Researcher: The target is a putative pterin-4-alpha-carbinolamine dehydratase from Gammaproteobacteria. Its site combines a strand, the flanking loops and a neighbouring helical surface.

The target sequence is: MLNEQKCEACGIDAIALNKDDQQILLLELSGWQIIERDGIPQLEKVYKFNNFKQAWAFSNKVAALAEEEFHHPSILLEWGQVTVTWWSHSIKGLHKNDFICASRCDVTVATNKK

The starting 91-residue minibinder is: SITVKVTLWYGGDDDNPLEFEMDADDPSGTPEKDAFIDAVFDRLGFAVSPEDQEELREPLRLPLGYLELAEKISPNDEENKGFKWRDAWWN

The predicted pose of the binder on its target:
């Protein structure tokens, strides 16, 4: 129940998750992948929508979540599609917070479609 | 402070985005930032009315203001399929 866990403070001294721990946490998510860009593992999911307005509404909710948590993903808004990418810039890798926020995005999409 | 790379595509040309790096929390105008906003409006043309361009200039001095821009684009499902926007946060 990742979405119910509290995010931790994540400073430059936090330890990035190793690959085994990343894969364990990934099992608690659906439709997310870990993609490496420039040596940095990033947690990413593509959400599909029927039109631009639905994708836009979801993007706004992800941005609001990010403001609430003081942790911001990359958001790619396209017609009918939003790609959300979480990683922790200060440690240039993945932290448990990234997986918690990813789980909360999935909860957010469920409420957005209502 | 956190720097955000704002990337905008319009017109279906994925190889020719507009890109700018700005502070996530600094709403002030600078010549460089305002020049980027001008380039964004030039790229979008009449997709954003002159009245909306005037209202959007201040919000577009922050990365998340581009979600307000996305709302104002004259959304026709076929005409807006070329629009993409990304924010990518760096420390």

How do they meet?

Modeller: Every structure and binding outcome here comes from computation, not experiment. The binder's third strand pairs with the target's strand, with binder W85 and D87 making backbone hydrogen bonds to target L77 and I75. The binder's third helix lies against target F52, W56 and N60.

Researcher: What does the swap R86Y do in the binder's third strand?

Modeller: It ranks far worse, so the starting design stays. R86 rests against target L76, but the tyrosine candidate cannot be placed reliably on the target, leaving no contacts to explain the drop.

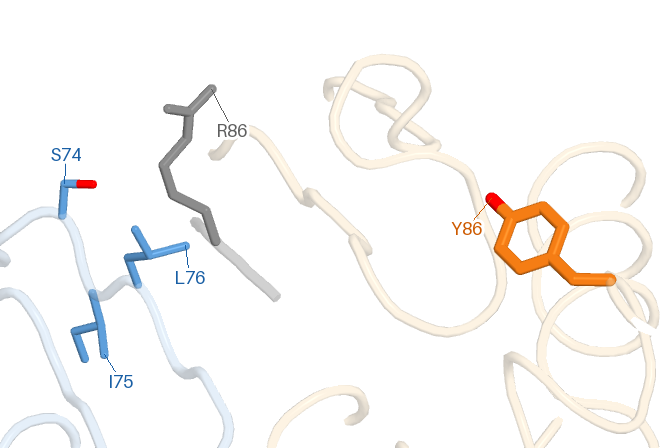
R86Y is laid onto the earlier pose, with the old side chain gray, the new one orange and target S74, I75 and L76 blue. Throughout, dashed lines are the polar contacts of just the one model drawn; some don't hold up in repeat predictions, and the text doesn't count them.

Researcher: What about P75E in the third helix, with W85L in the third strand?

Modeller: Predicted binding is stronger, and both swaps carry forward. L85 keeps the backbone bond to target L77 but gives up tryptophan's packing against target I75 and L77. Binder W89 now reaches I75, while binder L67 loses target S59. Binder position 75 makes no lasting contact either way. Removing proline may steady the helix, but neither swap can be credited alone.

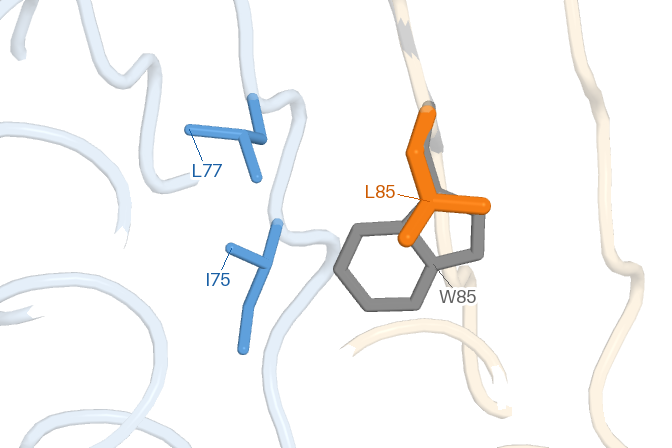
W85L is shown with target I75 and L77.

Researcher: And D87L, further along that strand?

Modeller: The modelled interaction gets stronger, making this the best design so far. Both residues make the same backbone bond to target I75, so the contacts don't explain the gain. Possibly leucine suits these nonpolar surroundings better than aspartate, whose charge is costly to shield from water.

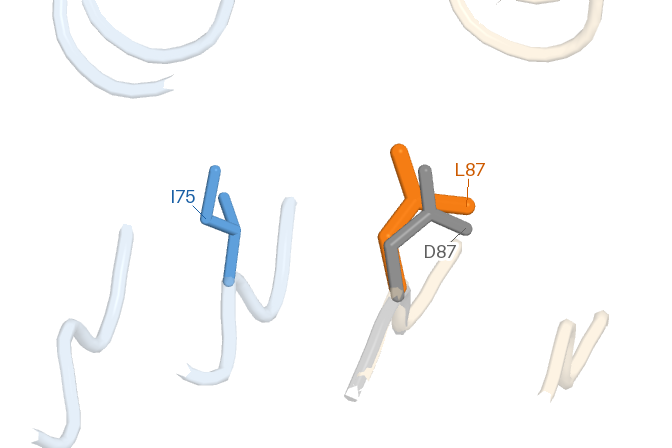
D87L appears beside target I75.

Researcher: How do A70L in the third helix and N91H at the binder's tail fare?

Modeller: Predicted binding is unchanged, and neither is kept. L70 retains alanine's contact with target F52 and also reaches target L77. H91 leans on target H89, whereas asparagine hydrogen-bonds to target H72. A gain and a loss might cancel, or both swaps might matter little.

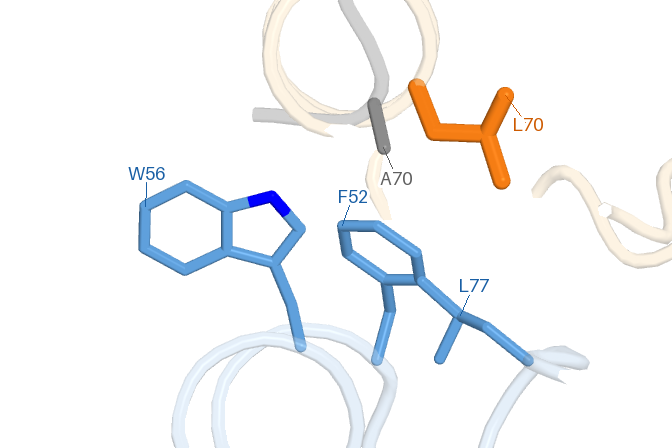
A70L is drawn with target F52, W56 and L77.

Researcher: What comes of the loop swaps K81I and W90K?

Modeller: The pair is predicted to be neutral and is set aside. K81 lies against target W79, and W90 against target H89, while their replacements only graze those rings. This suggests that neither close contact is essential.

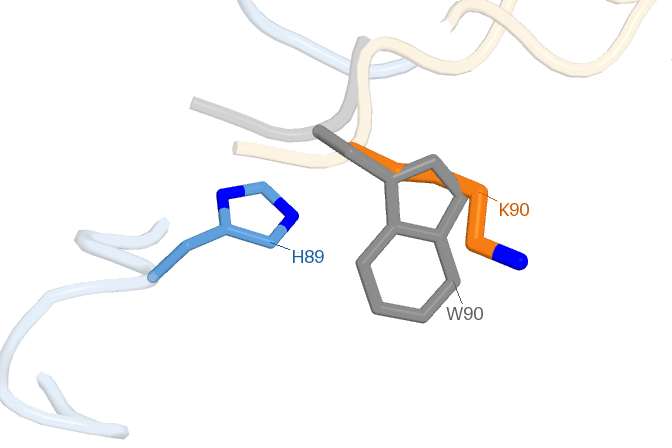
W90K is shown near target H89.

Researcher: Does S74Y in the binder's third helix change anything?

Modeller: It ranks about the same, so serine stays. Serine already touches target F52, and the larger tyrosine extends to target K53 as well, with no evident benefit from the extra reach.

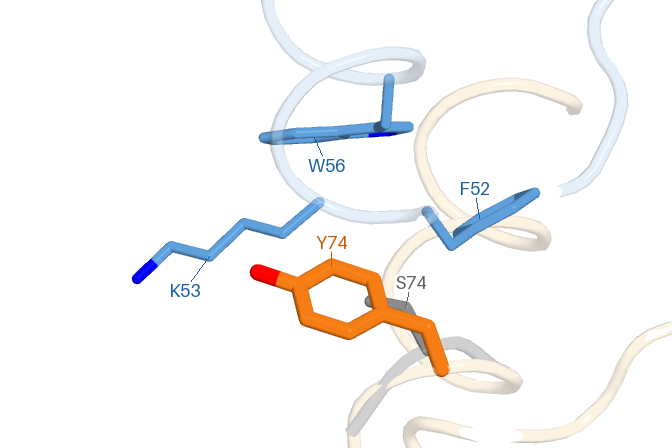
S74Y appears with target F52, K53 and W56.

Researcher: And E58D in the second helix?

Modeller: Predicted binding is unchanged, and glutamate remains. The swap shortens the side chain while preserving its charge, and neither version has a persistent contact with the target.

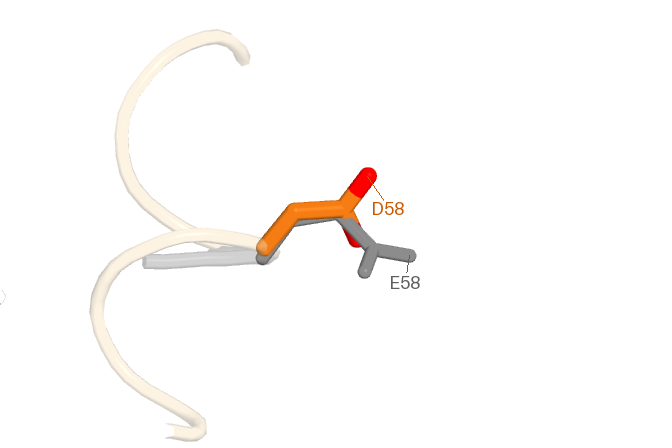
E58D is shown with no target residue close enough to draw.

Researcher: What happens with I2S near the amino terminus and L67V in the third helix?

Modeller: Predicted binding is weaker, so both are dropped. S2 loses isoleucine's faint touch on target H72. V67 keeps the backbone bond to target W56 and the packing against target N60, and adds packing on W56. Binder L64 and S74 pick up target E67 and K53 respectively, but binder A70 loses target F52. Valine, branched near the backbone and less suited to helices, may reseat this helix, though I2S could also contribute.

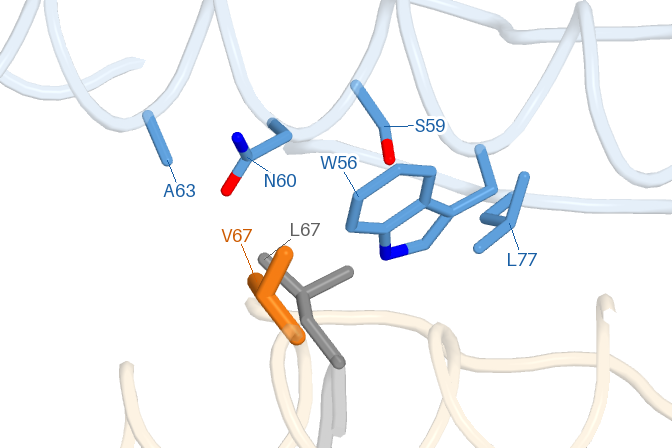
L67V is drawn among target W56, S59, N60, A63 and L77.

Researcher: How does R86W do in the third strand?

Modeller: It is predicted to be neutral, so arginine stays. Tryptophan keeps the contact with target L76 and adds target S74. Meanwhile binder W9 loses L76, and binder N80 gains target F52. Since tryptophan is tolerated, neither aromatic bulk nor lost charge alone seems to explain the tyrosine result.

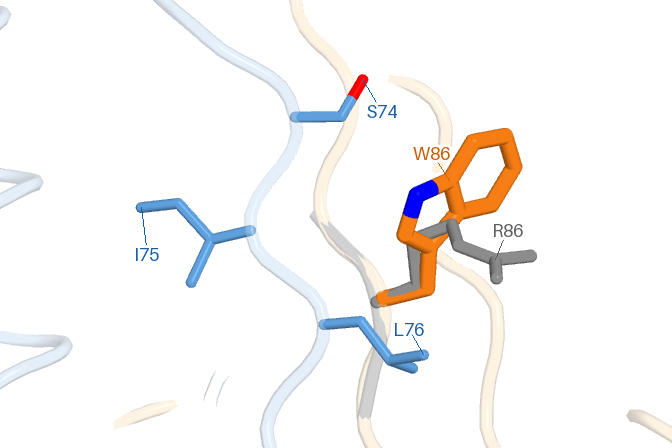
R86W appears with target S74, I75 and L76.

Researcher: What about W90N in the tail?

Modeller: Predicted binding is improved, and this becomes the best design so far. Asparagine only brushes target H89, where tryptophan sits closely against it. However, binder N91 gains hydrogen bonds to the backbone of target F70 and, through a backbone group, to target H71. A smaller neighbour plausibly lets N91 settle against this target loop.

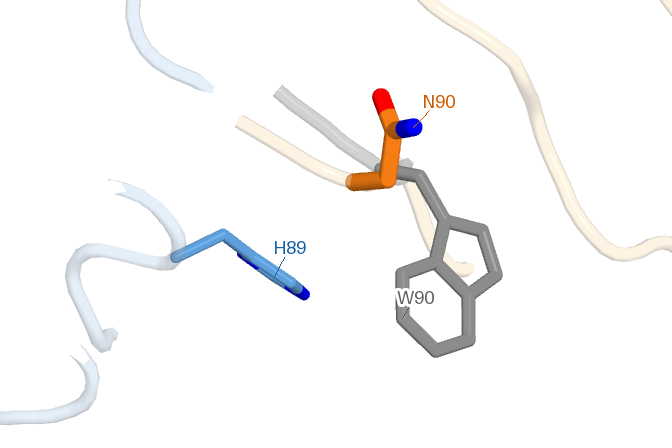
W90N is shown beside target H89.

Researcher: And K81E with F83L, in the loop before the third strand?

Modeller: That candidate ranks about the same and isn't kept. E81 still meets target W79, L83 still meets target F52, and binder N91 adds packing against target H72. These contacts apparently tolerate a reversed charge and a smaller hydrophobic side chain, at least together.

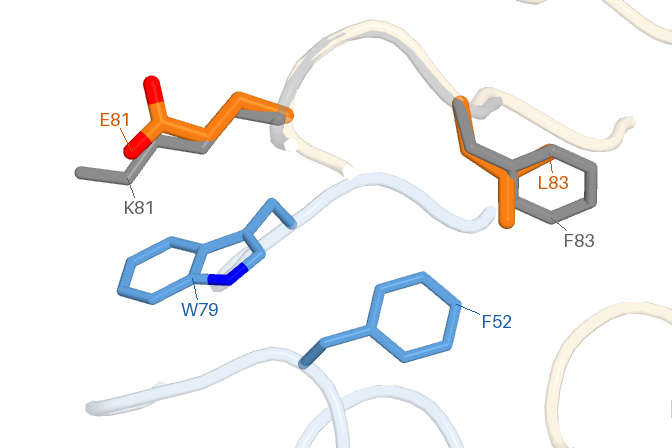
F83L and K81E are drawn with target F52 and W79.

Researcher: What does P50E do in the second helix?

Modeller: Predicted binding is unchanged, so proline remains. Neither residue engages the target consistently, and replacing a helical proline brings no apparent advantage here.

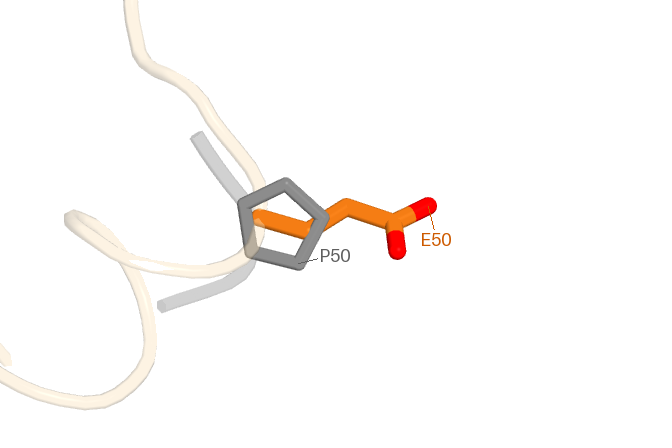
P50E appears with no target residue near enough to include.

Researcher: How about E71L in the third helix?

Modeller: The swap is predicted to be neutral and isn't adopted. Both side chains lie against target W56. Glutamate's methylene groups may already supply the nonpolar surface that this ring can use.

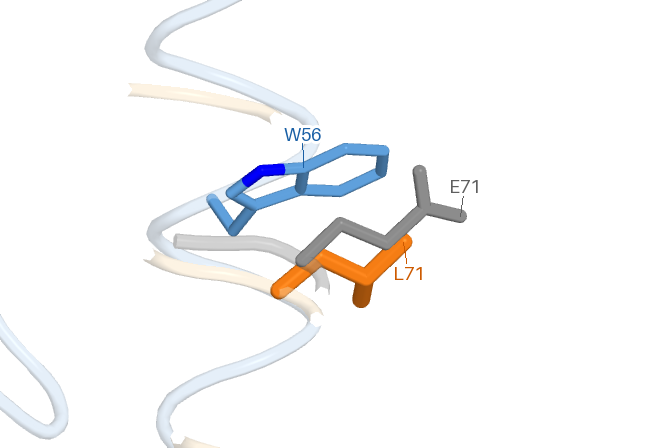
E71L is shown with target W56.

Researcher: And N80D, in the loop after that helix?

Modeller: The modelled interaction is about as strong, so asparagine stays. Aspartate turns a glancing contact with target W79 into closer packing, but binder K81 loses that ring. One contact seems to replace the other.

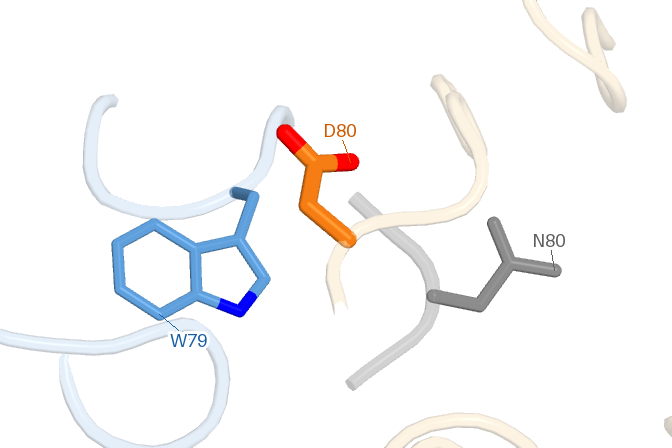
N80D is drawn beside target W79.

Researcher: What is the effect of K84R in the third strand?

Modeller: It ranks about the same, and lysine is retained. Arginine is also long and positively charged, and it preserves both the packing and the salt bridge with target E78.

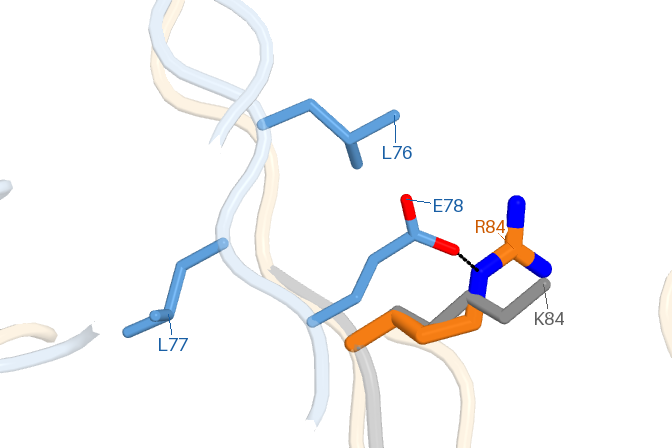
K84R appears with target L76, L77 and E78.

Researcher: And K84A at the same position?

Modeller: Predicted binding is again unchanged, and lysine stays. Alanine loses the salt bridge and only skims target L77 and E78. The charge pair therefore seems to contribute little, perhaps because water competes for both partners.

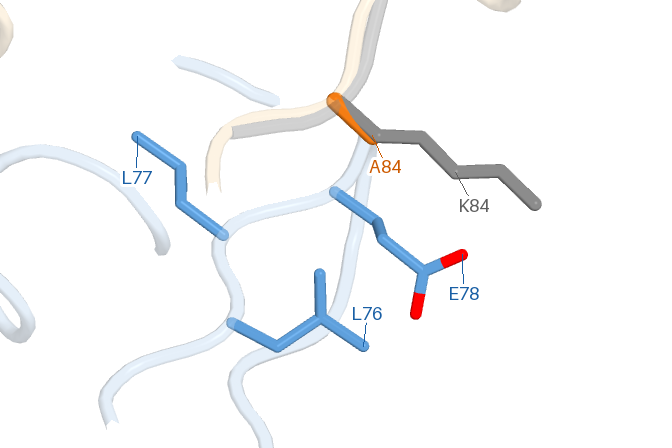
K84A is shown with target L76, L77 and E78.

Researcher: What if K84R comes with L87V on the same strand?

Modeller: The combination is predicted to be deleterious and is dropped. R84 keeps the salt bridge to target E78, and V87 keeps the backbone bond to target I75. Binder N91, however, trades its bonds to target F70 and H71 for a backbone bond to target H89. Because K84R alone is neutral, L87V is the likely cause, perhaps by shifting the tail.

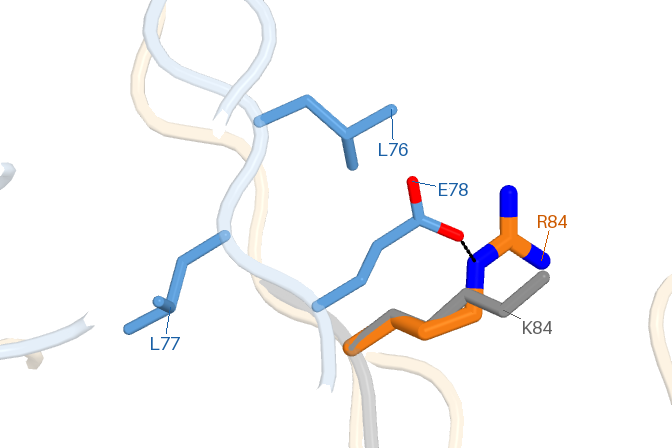
K84R from this paired swap is drawn with target L76, L77 and E78.

Researcher: How do V40F in the first helix and N91S in the tail fare?

Modeller: Predicted binding is reduced, and neither is kept. Binder position 40 has no stable target contact with either residue. S91 loses asparagine's hydrogen bonds to target F70, H71 and H72, and merely grazes target H89. Serine may be too short to bridge that loop, although phenylalanine could also disturb the binder's fold.

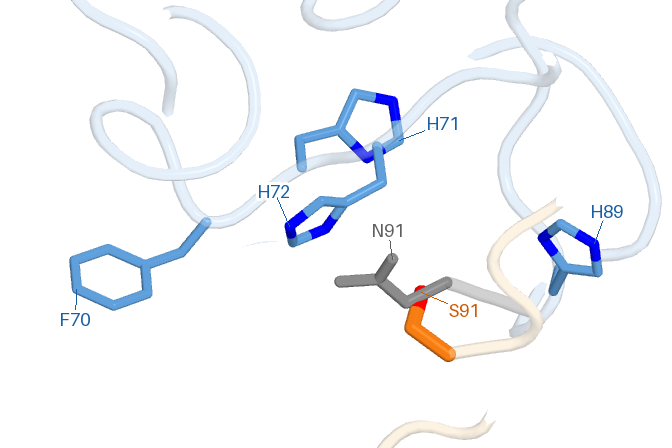
N91S appears with target F70, H71, H72 and H89.

Researcher: Which design is best overall?

Modeller: The one carrying P75E, W85L, D87L and W90N. It ranks far better than the start, and its interface is predicted with confidence.

Its sequence is: SITVKVTLWYGGDDDNPLEFEMDADDPSGTPEKDAFIDAVFDRLGFAVSPEDQEELREPLRLPLGYLELAEKISENDEENKGFKLRLAWNN

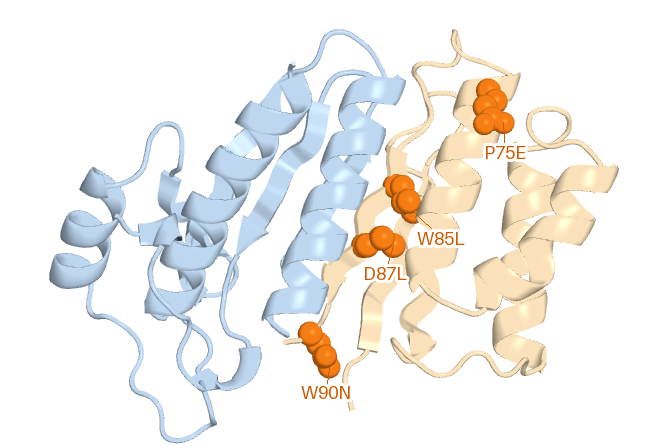
The whole complex shows the target in pale blue and the binder in pale orange, with side chains that differ from the start as orange spheres.

Researcher: What does this target want from a binder?

Modeller: The predictions favor a strand whose backbone pairs with target L77 and I75 through binder positions 85 and 87. Leucine at 87 ranks above both aspartate and valine, while leucine at 85 is supported only together with P75E. Nearby, binder W9 and R86 cover target L76, and binder W89 lies against target H72 and I75.

They also favor a polar tail, with asparagine over tryptophan at binder position 90 and N91 hydrogen-bonding to target F70, H71 and H72. On the helical side, binder L67 meets target W56 and N60, while binder A70, S74 and F83 gather around target F52. Extra bulk at binder positions 70 or 74 brings no evident predicted gain, and the charges at 71, 81 and 84 appear dispensable.

The clearest swap to avoid is R86Y. L87V is probably unfavorable too, and L67V and N91S deserve caution, though each appears only alongside another swap.